Mutating a minibinder against ribosomal protein uL6

The starting design was a helical minibinder of 87 residues, modelled against the eukaryotic large ribosomal subunit protein uL6.

Target sequence: MRTINANQSVKIPEGIDVTVNKRIIVVKGPRGSLERNFKHLAVDIYLKGPRLLTVEKWFGTKKELAAVRTICTHVENMIKGVTKGFLYKMRAVYAHFPINCVTSENNSLIEIRNFLGEKYIRRVKMSPGVTITNSKQKDELIVEGNDIEKVSRSGIIYYIYLFIIFMI

Starting binder: DDFKKLRKELIEAFEKFVDAIDNGSEDGSKAVKELFKLMRKALKAAKSEERKKLIRKFMKTIWKLIAALFGDDEEDFDDFLERFEEQ

Structure prediction before any mutation:
């Protein structure tokens, strides 16, 4: 089943510069710039005006139409990233096994010690542009950066480790 | 212990998920489905309502972060979980 045309647009706020070149999108704002390559998706991406980025697919399958929405969400998140950034406060829920989370000097590495009763240390390296610090509140980590995809990756890894430890 | 076997499967599924997101593999959605399948097994195996509540809290938090990672906001977690529990 195919749809004749589907399109969705993202409104670009003042002070944000968005450029599109062959499905590579660059978003520049006060906090920096982000770039995302969508060449793997068979959709049309273009600026329909100075402040309107449009994603379009002609005769698209259900999967291809879902890609139209997904790209728009990524662009909206890129805009938020370069204006406000993303900050997640991650709290630990312990299930009788202590976990020591230690950040490195550059706030770019977290060490999870005492994982599953094992003696070796699991290390999670932050993506470029993502920092992790200890909060003033006990058992809370702060992960922040401009790229929601990279920030969310750190959160997922941390909570899945906690979930696995909880199941002991 | 039933949880030892499930924990081992969950670690394996988690490692495949991390590989998929780091390498841009098309198997990312399969890895997500497997993770939630295993978490659902943990939910069904939980013996107390307090433990079930904690497992649901973990699943909801992980779901929100995965949705943010993939830019997918079509399905609410509560709707997703309800559909999953019917199976």
């Amino acid at each position: 089943m195919r749809t004749i045309n589907a399109n969705q647009s993202v409104k670009i706020p003042e002070g944000i510069d968005v450029t599109v070149n062959k499905r590579i999108i660059v978003v520049k704002g006060p906090r920096g710039s982000l770039e995302r390559n969508f060449k793997h998706l068979a959709v049309d991406i273009y600026l329909k005006g100075p402040r309107l980025l449009t994603v379009e697919k002609w005769f698209g399958t259900k999967k291809e139409l879902a890609a139209v929405r997904t790209i728009c969400t990524h662009v909206e998140n890129m805009i938020k990233g370069v204006t406000k950034g993303f900050l997640y406060k991650m709290r630990a829920v312990y299930a009788h096994f202590p976990i020591n989370c230690v950040t490195s000097e550059n706030n770019s590495l977290i060490e999870i010690r005492n994982f599953l009763g094992e003696k070796y240390i699991r290390r999670v390296k932050m993506s470029p542009g993502v920092t992790i610090t200890n909060s003033k509140q006990k058992d809370e980590l702060i992960v922040e950066g401009n790229d929601i995809e990279k920030v969310s990756r750190s959160g997922i890894i941390y909570y899945i480790y906690l979930f696995i430890i909880f199941m002991i | 212990d039933d949880f030892k076997k499930l924990r081992k499967e969950l670690i394996e599924a988690f490692e495949k998920f991390v590989d998929a997101i780091d390498n841009g593999s098309e198997d990312g959605s399969k890895a997500v489905k497997e993770l939630f399948k295993l978490m659902r097994k943990a939910l069904k195996a939980a013996k107390s309502e307090e433990r079930k509540k904690l497992i649901r809290k973990f699943m909801k938090t992980i779901w929100k972060l995965i949705a943010a990672l993939f830019g997918d906001d079509e399905e609410d977690f509560d709707d997703f979980l309800e559909r999953f529990e019917e199976q």

The binder laid its first and third helices against a largely hydrophobic helical stretch near the target's C terminus. Binder L10, F14, F58, I62 and L65 covered a surface that included target I156, Y159, I160 and F163, while binder D22 formed a salt bridge with target R153. All structures and effects on binding here were computed, not measured, and reflect how a structure prediction model judged the interface. Each candidate carried mutations in the binder and was compared with the current lead, initially the starting design.

The thing to know about I11→F/I66→L is that it was predicted to weaken the interaction. Binder I11 had rested against target L116 and I164, and binder I66 against target I156. Both replacements were hydrophobic but differently shaped, which may have spoiled the fit. The model could not place the candidate reliably, so its contacts offered no explanation.

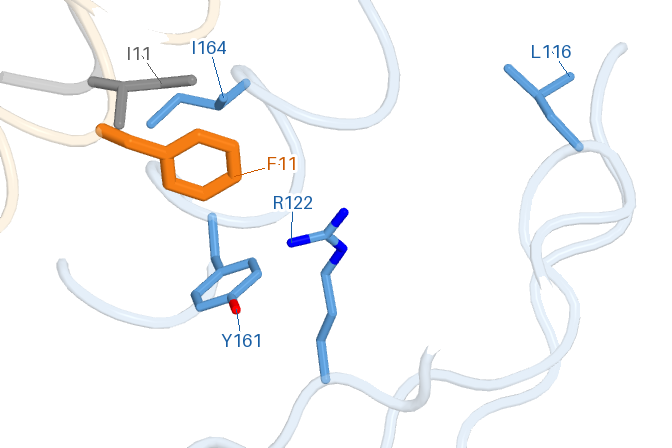
I11→F near target L116, Y161 and I164, with the old side chain gray, the new one orange and target residues blue. These views use one predicted model apiece and draw its polar contacts as dashes; the discussion ignores those that don't recur across predictions.

L6→F/A42→G was strongly unfavorable for predicted binding. Both original residues had touched target M167, and no trustworthy arrangement emerged without them. Phenylalanine adds bulk, while glycine removes a side chain and tends to destabilize helices, so either could have been responsible.

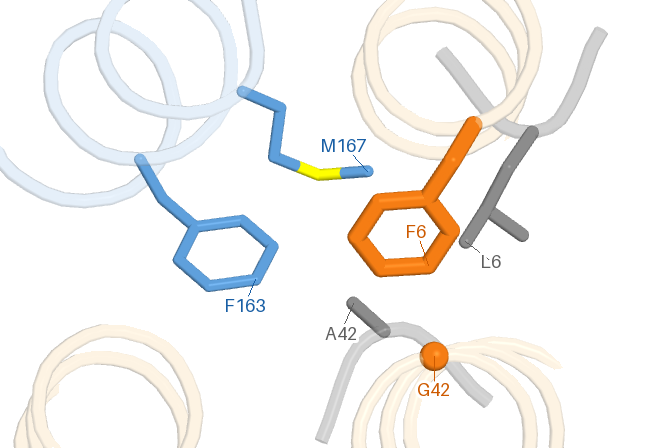
L6→F/A42→G laid onto the earlier pose, beside target F163 and M167.

Next came D22→W/F70→L, which greatly diminished predicted binding. Tryptophan could not replace the charge that binder D22 offered target R153. Binder F70 had hydrogen bonded to target H74 through its backbone, which leucine could in principle also do. That made the salt bridge the likelier loss, although the complex was too uncertain to check.

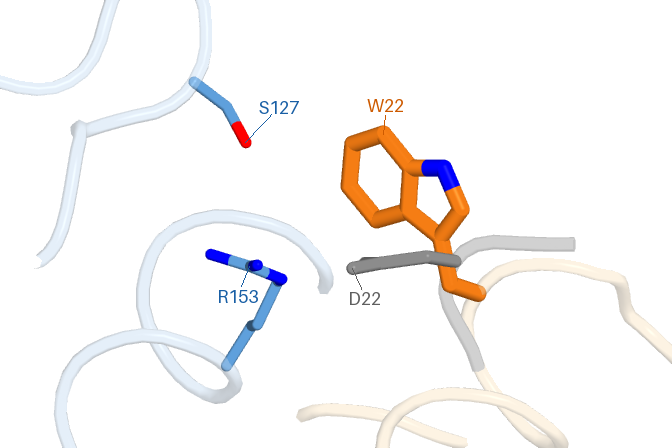
D22→W laid onto the earlier pose, near target S127 and R153.

A42→T/E74→K left the modelled interaction about where it was. Threonine kept the alanine's contact with target M167 and also reached target F163, so a slightly larger side chain apparently fitted. Binder position 74, in a loop, made no lasting contact with either charge. The current lead stayed.

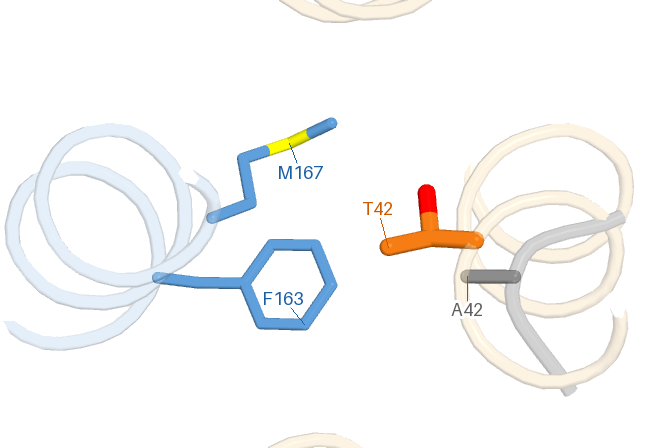
A42→T beside target F163 and M167.

L69→Y/E74→A was strongly favorable for predicted binding. Binder L69 had lain against target E149 and I156, whereas tyrosine lay against target E149 and R153. An aromatic ring with a polar tip plausibly suits these long, charged side chains. Position 74 again stayed clear of the target, pointing to tyrosine as the cause without isolating it. This candidate became the current lead.

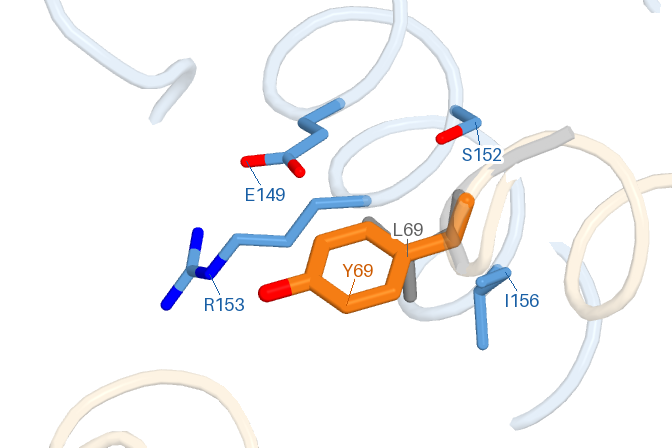
L69→Y among target E149, S152, R153 and I156.

With D22→Q/F58→Y, computed binding was diminished. Neutral glutamine gave up the salt bridge and only grazed target R153 and I157. Tyrosine retained the phenylalanine's contacts with target Y159, L162 and F163, reached F166, and hydrogen bonded to the backbone of target V93. Binder L6, F14 and I62 meanwhile lost contacts. The missing charge may have outweighed the new bond.

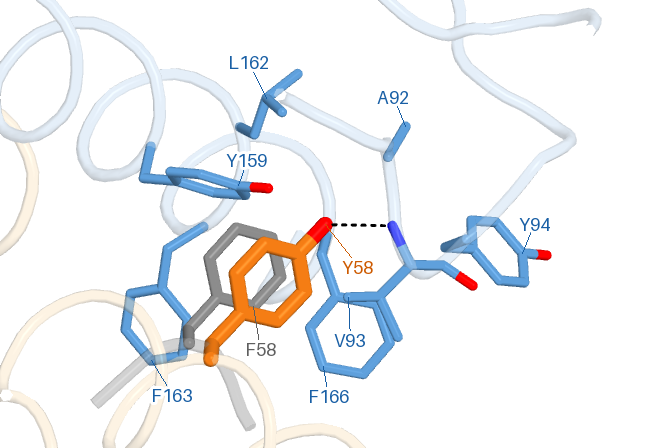
F58→Y among target V93, Y159, L162, F163 and F166.

E50→R/G71→M was predicted to weaken the interaction sharply. Binder E50 had no persistent target contact, and the loop residue G71 only brushed target T73 and H74. Glycine allows backbone turns that other residues resist, and the charge reversal could have disturbed the binder itself, but the model settled on no dependable complex to distinguish these ideas.

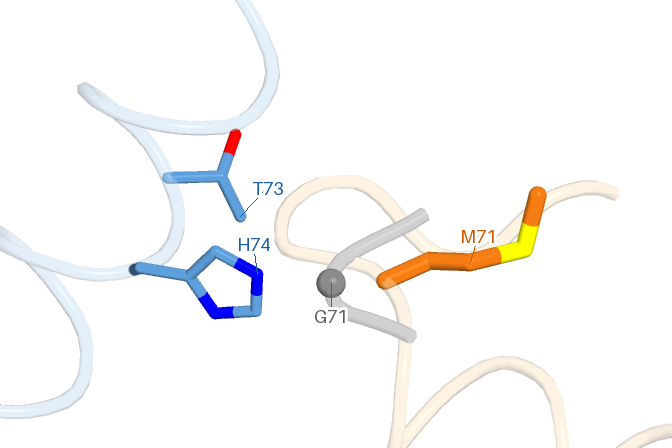
G71→M laid onto the earlier pose, near target T73 and H74.

I66→N/D73→N was highly unfavorable in the prediction. Binder I66 had contacted target I156, and binder D73 had lightly touched target R69, but neither asparagine held a contact. The binder shifted, with its R7 and L10 gaining contacts at the target's C terminus and its F17 leaving target I156. A polar amide probably made a poor partner for that isoleucine, though the lost charge may also have mattered.

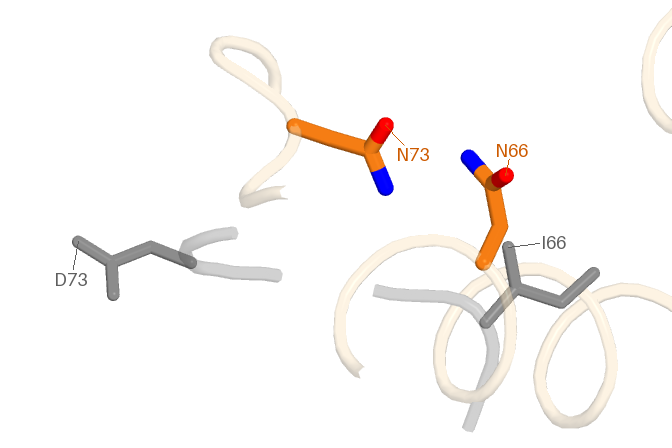
I66→N/D73→N with the old binder laid onto the new pose and no target residue near enough to draw.

F3→R/F58→Y enhanced predicted binding. Binder F3 had rested on target M167, while arginine just skimmed target I168. Tyrosine again hydrogen bonded to the backbone of target V93 while keeping its ring against target Y159, L162 and F163. Binder R7 and L10 gained contacts with target I168, as binder L6 and A42 left M167. Since Y58 had also appeared in a weaker candidate, keeping D22, adding R3 or both could explain the difference. Both mutations joined the current lead.

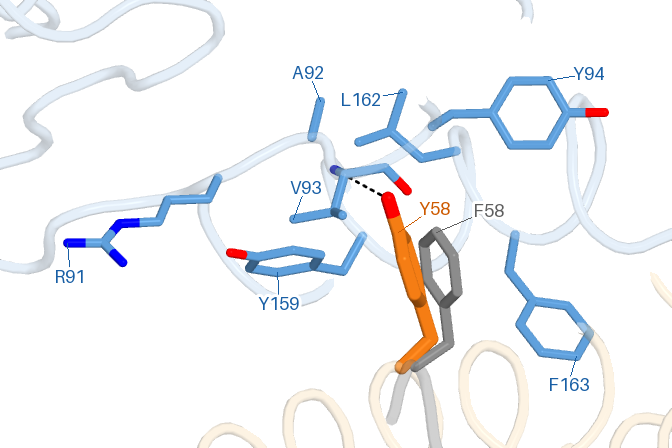
F58→Y beside target V93, Y159, L162 and F163.

The thing to know about F17→E/D73→N is that it greatly weakened the modelled interaction. Binder F17 had covered target I156, and binder D73 by then formed a salt bridge with target R69. Glutamate found no stable partner, and asparagine merely brushed target T73. The binder moved, pulling its L10 off target F163, I164 and I168. Hydrophobic cover and a charge pair had gone together, so their costs could not be separated.

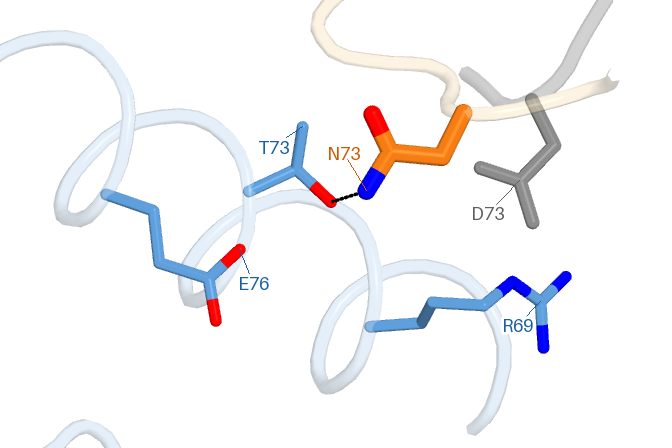
D73→N near target R69, T73 and E76.

D22→W/G71→V was very unfavorable for computed binding, and the candidate could not be positioned with confidence. It removed the salt bridge to target R153 and put a branched residue in place of the glycine that skirted target T70, T73 and H74. Both positions had figured in earlier setbacks, though never alone.

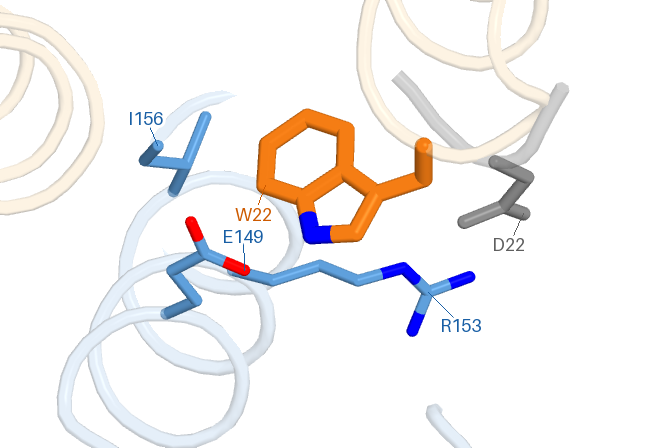
D22→W laid onto the earlier pose, near target E149, R153 and I156.

When L65→F/F77→N was examined, predicted binding was enhanced. Phenylalanine kept the leucine's contacts with target Y88, S152, G155, I156 and Y159 and extended to target M90. Target G155, lacking a side chain, probably left room for the ring. Binder I62 also gained target F163. Position 77 made no sustained contact before or after, though an indirect effect remained possible. This pair was carried into the current lead.

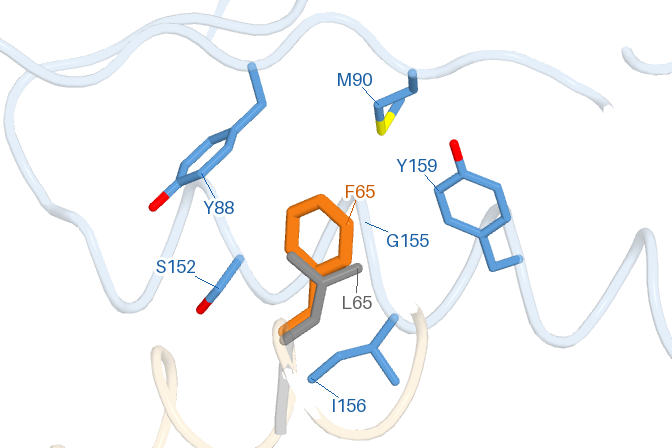
L65→F among target Y88, M90, S152, G155, I156 and Y159.

Y58→L/F65→M was predicted to weaken the interaction. Leucine stayed against target Y159, L162 and F163 and picked up Y94, but lost M167 and the hydrogen bond to target V93. Methionine no longer reached target M90 or S152. Both sites remained hydrophobic, suggesting that ring shape, the hydroxyl or both had been useful.

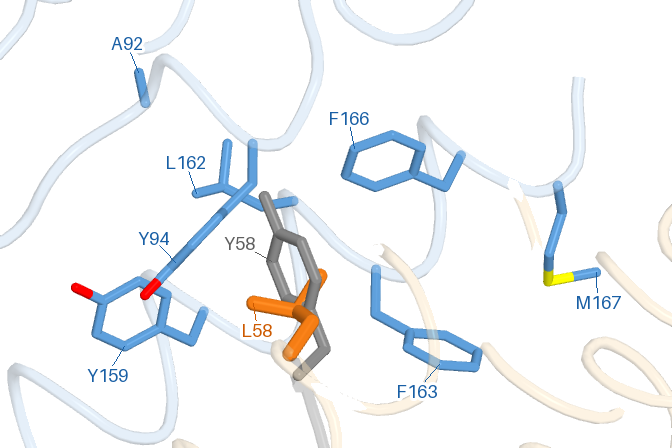
Y58→L among target Y94, Y159, L162, F163 and M167.

I21→R/K57→M was unfavorable for modelled binding. Binder I21 had leaned on target R153, but arginine made no lasting contact, perhaps because like charges repelled. Methionine sat more firmly against target V93 than lysine had. Other contacts were traded, including the loss of binder I62 from target F163.

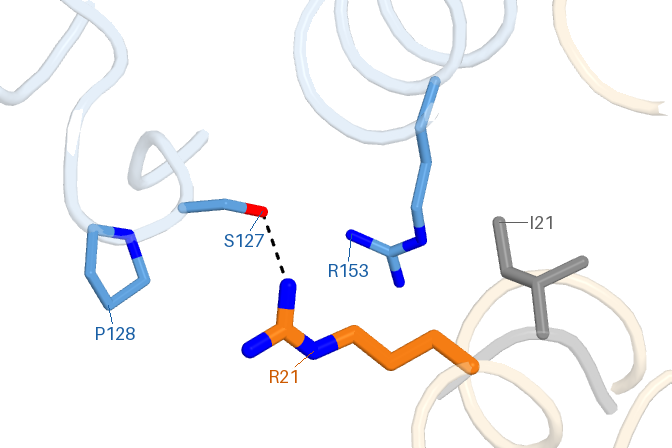
I21→R near target S127, P128 and R153.

F65→L/Y69→Q diminished predicted binding. Leucine gave up target M90. Glutamine hydrogen bonded to target S152 and the backbone of E149 and touched I156, but lost the tyrosine's contact with target R153. Binder Y58 and I62 also lost contacts. The polar bonds apparently did not make up for removing the rings.

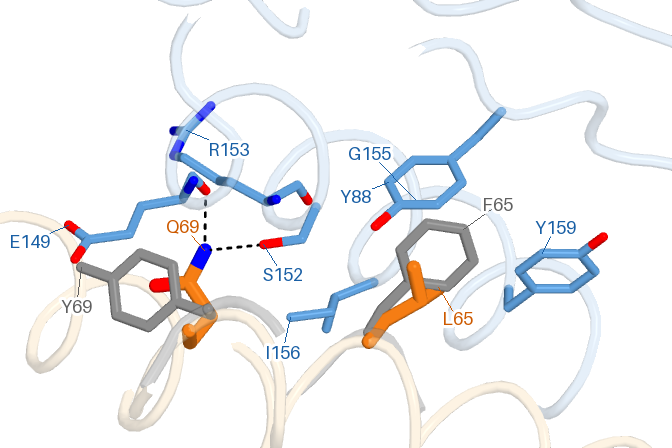
F65→L/Y69→Q among target Y88, E149, S152, R153, I156 and Y159.

The best design overall carried F3→R/F58→Y/L65→F/L69→Y/E74→A/F77→N. It had a confidently modelled interface and was predicted to bind far better than the start.

Final binder: DDRKKLRKELIEAFEKFVDAIDNGSEDGSKAVKELFKLMRKALKAAKSEERKKLIRKYMKTIWKFIAAYFGDDAEDNDDFLERFEEQ

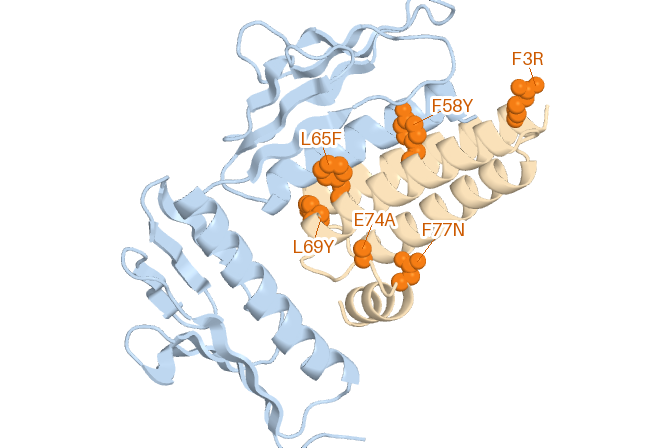
The final complex, with the target pale blue, the binder pale orange and side chains that differ from the start as orange spheres.

For this target, the predictions favored hydrophobic cover over its I156, Y159, I160, F163 and I164, supplied by binder L10, I11, F14, F17, I55, I62 and I66. They favored aromatic residues along the third helix: Y58 reaching the backbone of target V93, F65 extending toward target M90, and Y69 beside target E149 and R153. They also favored keeping acidic D22 and nonpolar I21 next to target R153, and G71 and D73 in the binder's loop.

Because mutations came in pairs, these preferences remained inferences. The predictions argued against polar residues at binder positions 17 and 66, positive charge at 21, loss of negative charge at 22 or 73, larger residues at 71, and trading the rings at 58, 65 and 69 for nonaromatic side chains.